The surface this binder covers is a mostly hydrophobic patch on an SRPBCC family protein from a Chloroflexota bacterium. Much of it is helical, with a loop and a bit of strand alongside.

Target: MGRLVEDIHIHAAAEEVFGRIEATGSYGEWLPRCFREVDGADGAFVATLALPLRAEAVRLEPAEVNAAMLHFRAAEGGEAFDSLTWHLNAEGPREVHLELQAVYTPAGGFPGAIFDMLVLRSYRRQALRDALWRLKYVLEGNTPPSEGDPA

Starting binder, a 63-residue minibinder: NPLSPREQFEAEMIEAYEELEHGTPAQRERSWREFEEVGEEFARSGNSDAAMERWLERRRARQ

Here is the predicted structure of the unmutated complex.
Amino acid sequence: MGRLVEDIHIHAAAEEVFGRIEATGSYGEWLPRCFREVDGADGAFVATLALPLRAEAVRLEPAEVNAAMLHFRAAEGGEAFDSLTWHLNAEGPREVHLELQAVYTPAGGFPGAIFDMLVLRSYRRQALRDALWRLKYVLEGNTPPSEGDPA
Amino acid sequence: NPLSPREQFEAEMIEAYEELEHGTPAQRERSWREFEEVGEEFARSGNSDAAMERWLERRRARQ
Repeated sequence: MGRLVEDIHIHAAAEEVFGRIEATGSYGEWLPRCFREVDGADGAFVATLALPLRAEAVRLEPAEVNAAMLHFRAAEGGEAFDSLTWHLNAEGPREVHLELQAVYTPAGGFPGAIFDMLVLRSYRRQALRDALWRLKYVLEGNTPPSEGDPA
Repeated sequence: NPLSPREQFEAEMIEAYEELEHGTPAQRERSWREFEEVGEEFARSGNSDAAMERWLERRRARQ
């Protein structure tokens, strides 16, 4: 069982942050390129997570939602995550500490677990970290990375 | 530019994992042993860099 937790501080109101993470239909606009074929609707989303040697299906549906948390659980066929959880802590009117937790099960038994611990896990961590940074750029409202500076 | 030790380690582990899945019975047994050894080193040391260095040393000693 693998578990990764990454976090970031975002200078935006908590409702703006929560609104963006709840809007799975817009995830394809900001998720990093290692998440391919992103498609979301009705609070759920699917994608393909590109890792060295493998592509893992992402199939996530909401399981618990409240004002501080959005918890996804894997739907049938999901490989990349057993669960994915956004946790928000409002630290001020326009200051949010946002955590992203992934829980997953490496494929391939014992050798797959070793391969994950020593090779794949750093790529998974970077995917989560990149997702948080891209979300921060979009929410802080000045220059989204996908639009570029010369716009 | 030559590969860094980390890049070389990742490439070799990827190759060994492919051999585990698609190799001959002898190749699969050898790859399984390599994963056991690097996994034991990681469990012993708690340090992925130490496990990587041990893997690279063992591979070079075989050549």

The binder lays its first two helices against the target's helical stretch from F110 to Y123 and reaches over to target L53 in the loop. Every mutation below is in the binder, and each mutant is compared with the running best, initially the starting design. All structures and binding changes are computed, and none has been checked by experiment.

## M13Y/F35W/S48F

What happens when M13Y/F35W/S48F enlarges three side chains? Predicted affinity falls sharply. M13, on helix 1, lies against target F115, L118 and V119, and F35, on helix 2, against target P111, I114 and F115. S48, on helix 3, only grazes target L118. The mutant has no reliable docked structure, so crowding is plausible but cannot be traced to one mutation.

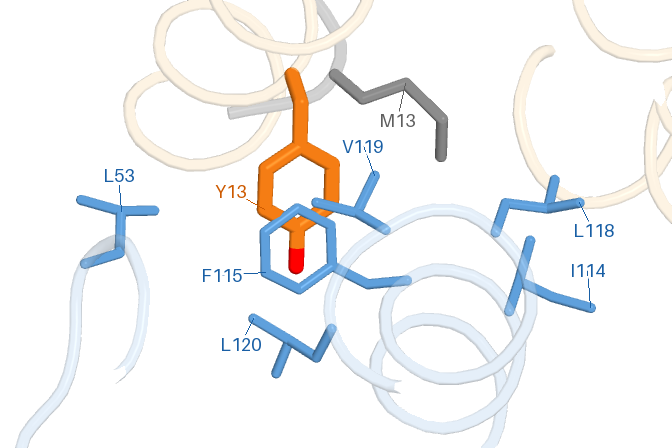
M13Y overlaid on the earlier pose near target F115, L118 and V119, with the old side chain gray, the new one orange and target residues blue. In every panel, a dashed line is a polar contact in that particular model; the discussion ignores those that don't recur across predictions.

## F9P/E18Q/E36D

How does F9P/E18Q/E36D fare? It is predicted to be highly damaging, leaving the binder's placement uncertain. The original residues touch target L118, L53 and F110, respectively. Proline removes an aromatic ring and tends to disrupt helices, making F9P a suspect, though the other two mutations may contribute.

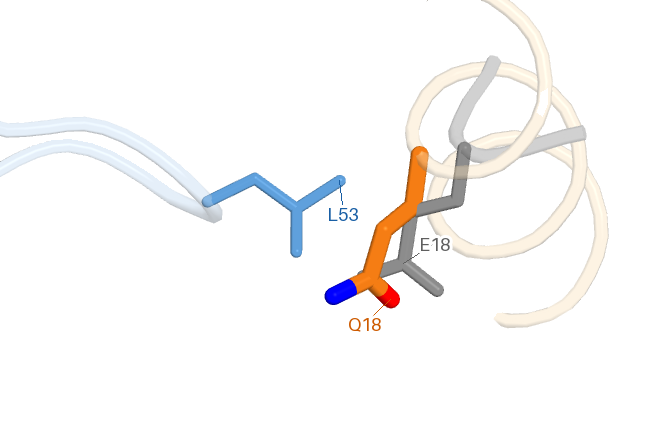
E18Q beside target L53.

## M13R

Can M13R put a charge in the middle of helix 1? The mutation is predicted to destabilize the complex severely, and no convincing pose emerges. Methionine sits among target F115, L118 and V119, which offer nothing to compensate a buried arginine's charge.

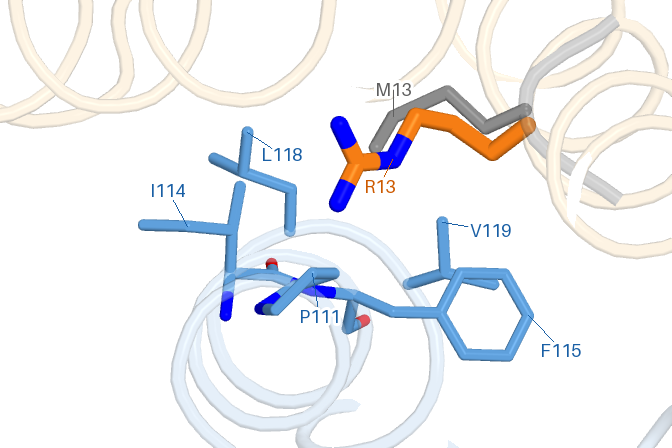
M13R overlaid on the earlier pose near target F115, L118 and V119.

## R6V/Y17F/F35M

What does R6V/Y17F/F35M do? Predicted affinity drops steeply. Valine cannot make R6's hydrogen bond to the backbone of target L118. Y17, which rests on target P111, G112 and F115, loses its hydroxyl, and position 35 loses its ring. Without a trustworthy model of the complex, these effects cannot be separated.

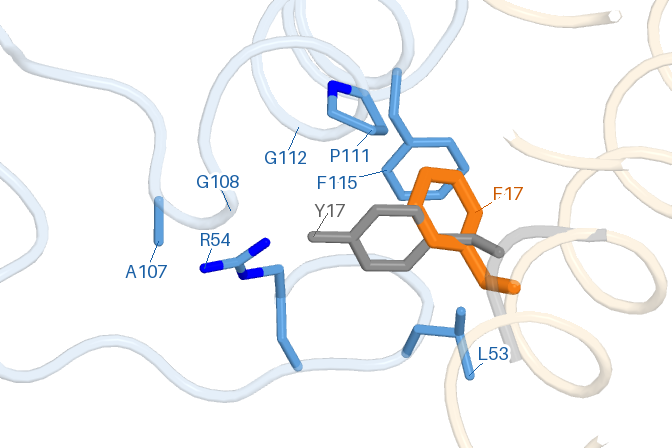
Y17F overlaid on the earlier pose near target P111, G112 and F115.

## F35Y

Does the single hydroxyl added by F35Y matter? It is predicted to diminish binding greatly, with no clear docking arrangement. The phenylalanine's target neighbors, P111, I114 and F115, are all nonpolar, so a hydroxyl may be hard to accommodate in this version of the binder.

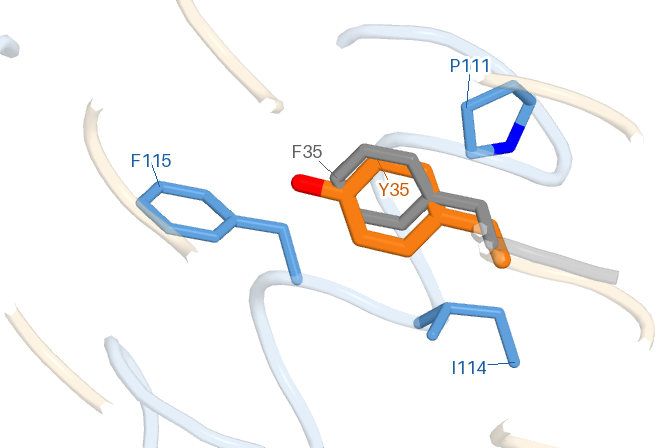
F35Y with target P111, I114 and F115.

## R6Y

What if R6Y places a ring near the start of helix 1? Predicted affinity falls a long way, and the binder finds no settled position. A stiff tyrosine may be unable to reproduce arginine's hydrogen bond to the backbone of target L118.

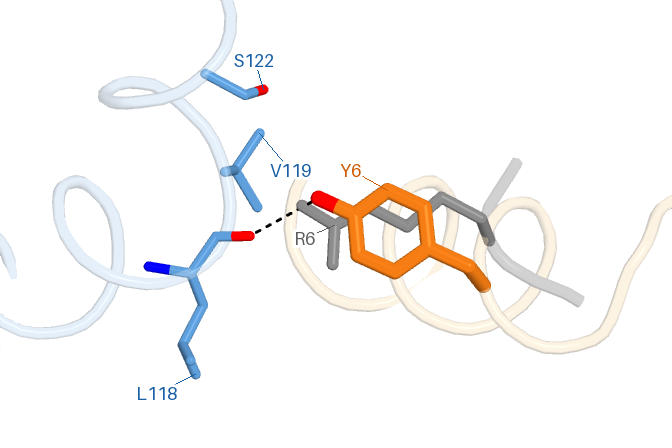
R6Y near target L118, V119 and S122.

## E18G/F35Y/F42L

How do the helices respond to E18G/F35Y/F42L? The combination is predicted to boost binding, and it becomes the running best. Y35 keeps phenylalanine's contacts with target P111, I114 and F115, and the smaller L42 still meets target M117 and L118. G18, lacking a side chain, now only skims target L53.

Other binder residues shift too. I14 gains target P52 and V119, while Y17 now reaches target L53 and hydrogen bonds to target R54. Packing is lost between E10 and target Y123, M13 and target F115, and E36 and target F110.

Since F35Y alone is predicted to be damaging, its effect evidently depends on its company. Perhaps the smaller residues at 18 and 42 let the helices settle differently, but neither is tested alone.

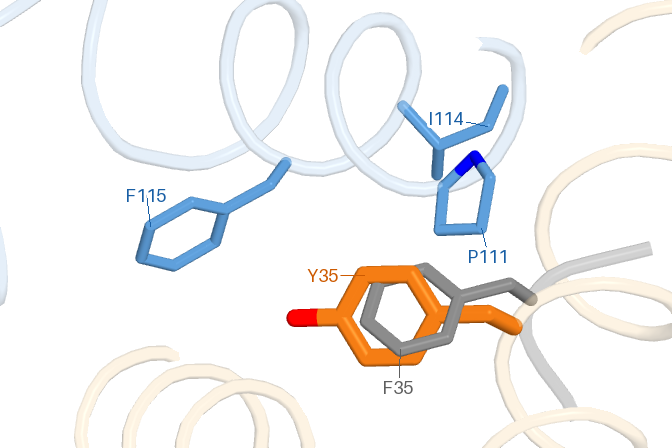
F35Y with target P111, I114 and F115.

## F9W

Is there room for F9W? A large fall in predicted affinity suggests not. F9 leans on target L118, and tryptophan's wider double ring may fit that spot poorly, though no dependable pose is available to show it.

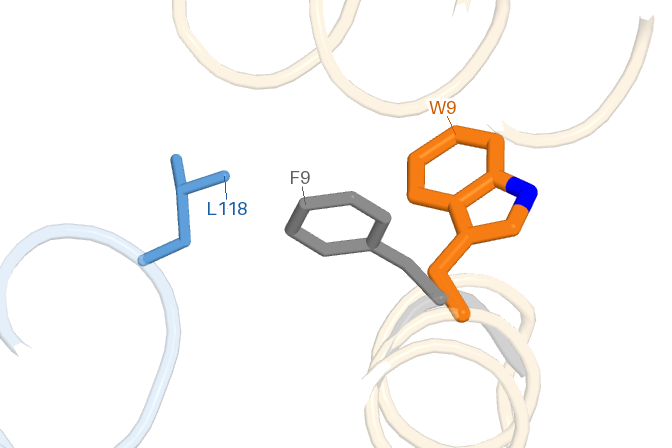
F9W beside target L118.

## Y17P/Y35F/G39A

What comes of Y17P/Y35F/G39A? The trio is predicted to destabilize the complex badly, leaving its geometry unresolved. Proline interrupts helix 1 and removes the tyrosine that spans target L53, R54, P111, G112 and F115. That is a likely cost, but Y35F and the added methyl at 39, near target I114, could also matter.

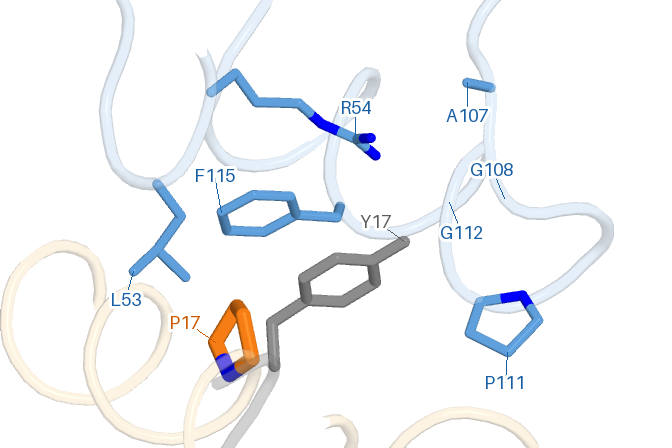
Y17P overlaid on the earlier pose near target L53, R54, P111 and F115.

## F9L/E21Y/E36Y

How does F9L/E21Y/E36Y affect the interface? Predicted affinity plunges, and the docking becomes unreliable. Leucine replaces the ring on target L118, while tyrosines replace two peripheral glutamates: E21 has no consistent target partner, and E36 just brushes target F110. These contacts do not reveal which change is responsible.

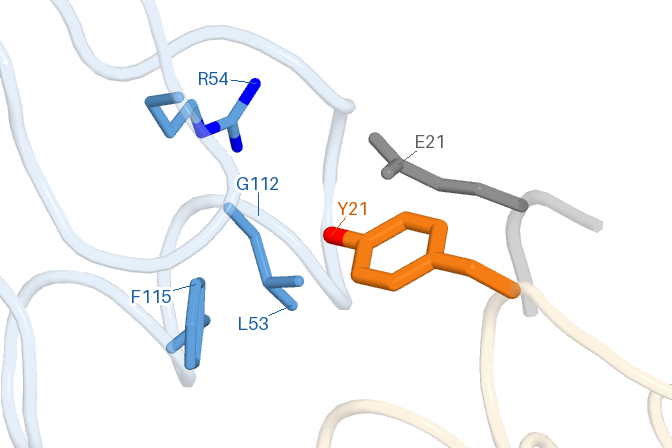
E21Y overlaid on the earlier pose near target L53, R54 and F115.

## Y17E

Could Y17E pair an acid with target R54? The swap is predicted to be very damaging, and no credible complex forms. Tyrosine does hydrogen bond to that arginine, but it also covers target L53, P111, G112 and F115. Glutamate probably brings charge into too greasy a setting.

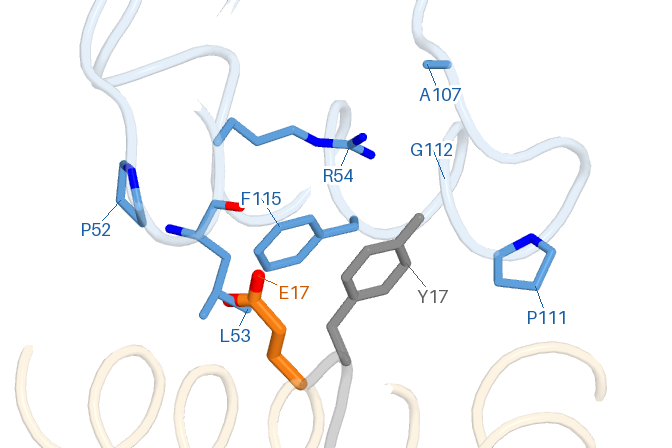
Y17E overlaid on the earlier pose near target L53, R54, P111 and F115.

## M13F

Does M13F, which stays hydrophobic, suit target L118 and V119? It is predicted to diminish binding drastically, with the pose left in doubt. Together with the arginine and tyrosine mutants, this suggests that the site needs methionine's slim, flexible shape as well as its nonpolar character.

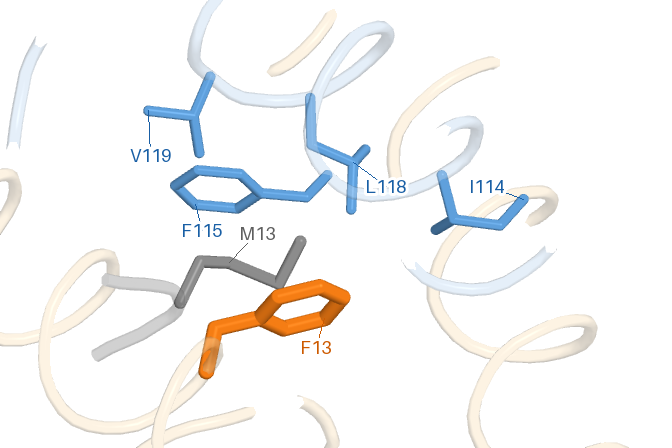
M13F among target I114, F115, L118 and V119.

## Y17L/Y35F/V38A

What follows when Y17L/Y35F/V38A trims three side chains? Predicted affinity falls, though the binder still docks. L17 keeps target P111 and F115 but loses L53, G112 and the bond to R54. F35 loses target F115, and A38 only grazes target I114 and L118, where valine sat against L118. Binder M13 regains target F115, but I14 gives up target P52 and V119. Thinner packing overall is the likely cause.

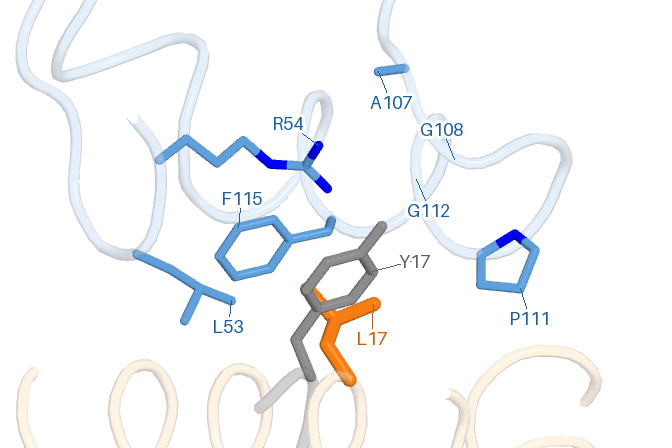
Y17L near target L53, R54, P111 and F115.

## M13A/Y35W/E36A

Can M13A/Y35W/E36A shift bulk from helix 1 to helix 2? The result is predicted to be strongly destabilizing, with no well-defined pose. Alanine may leave a gap at target L118 and V119, and tryptophan may crowd target P111, I114 and F115. E36 has little contact to lose, but none of these effects is isolated.

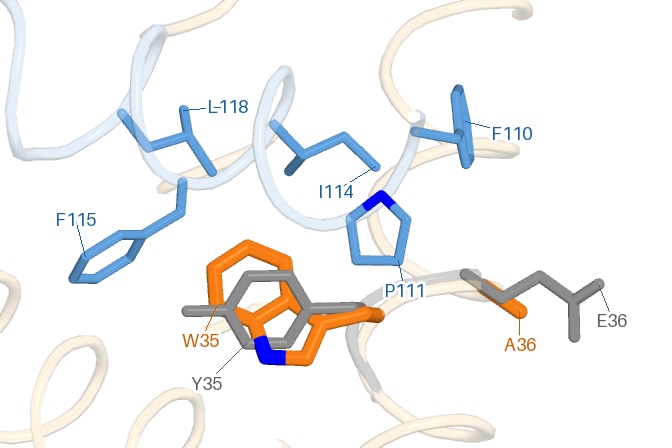
Y35W and E36A near target F110, P111, I114 and F115.

## Y17M

What about trading ring for flexible chain with Y17M? This is predicted to be advantageous, and the mutant takes over as the running best. Methionine keeps target L53, P111 and F115, giving up G112 and the hydrogen bond to R54. Binder E21 now forms a salt bridge with target R54. Methionine seems long enough to span the hydrophobic site, which leucine in its triple mutant does not, while perhaps freeing the arginine for a charged partner.

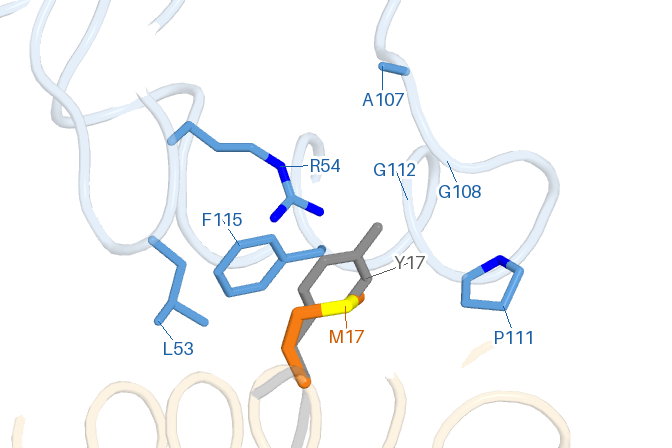
Y17M near target L53, R54, P111 and F115.

## E21K

What does reversing a charge with E21K do? Predicted affinity collapses, along with confidence in the pose. Lysine cannot keep the salt bridge and probably repels target R54, which supports a real role for that pairing in the model.

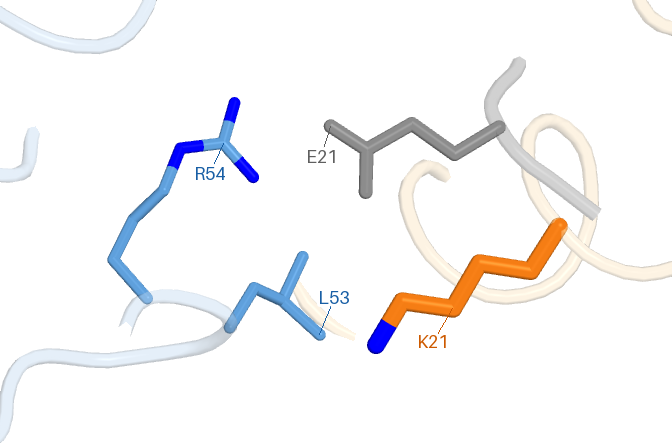
E21K overlaid on the earlier pose near target L53 and R54.

## What this target wants

The best design overall carries Y17M/E18G/F35Y/F42L. Its interface is modelled with confidence, and its predicted binding is far better than the starting design's.

Final binder: NPLSPREQFEAEMIEAMGELEHGTPAQRERSWREYEEVGEELARSGNSDAAMERWLERRRARQ

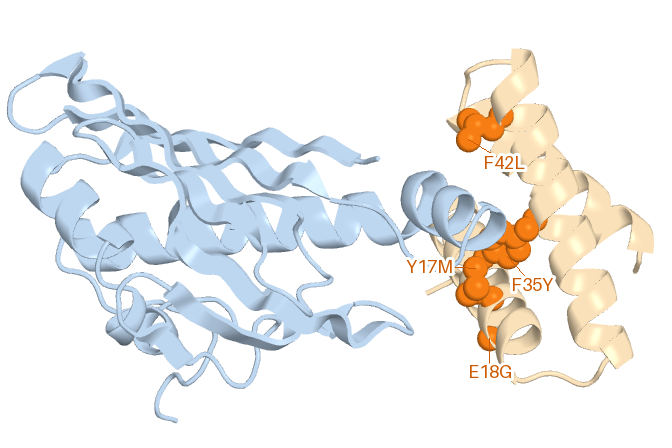
The final complex, with the target pale blue, the binder pale orange and the side chains that differ from the start as orange spheres.

The predictions favor closely fitted hydrophobic side chains across the target's P111, I114, F115, L118 and V119. On binder helix 1, that means phenylalanine at 9, flexible methionines at 13 and 17, and I14, which links the target's loop to its helical patch. On helix 2, Y35 covers target P111, I114 and F115, while V38 and L42 rest on target L118. Tyrosine at 35 is favored only in the company of G18 and L42.

Polar partners are favored at the rim, with binder E21 pairing with target R54 and binder E10 hydrogen bonding to target Y123. The predictions argue against arginine at 13, glutamate at 17, lysine at 21, and bulkier rings at 6, 9 or 13. Helix prolines and tryptophan at 35 also look unpromising, though they appear only alongside other mutations.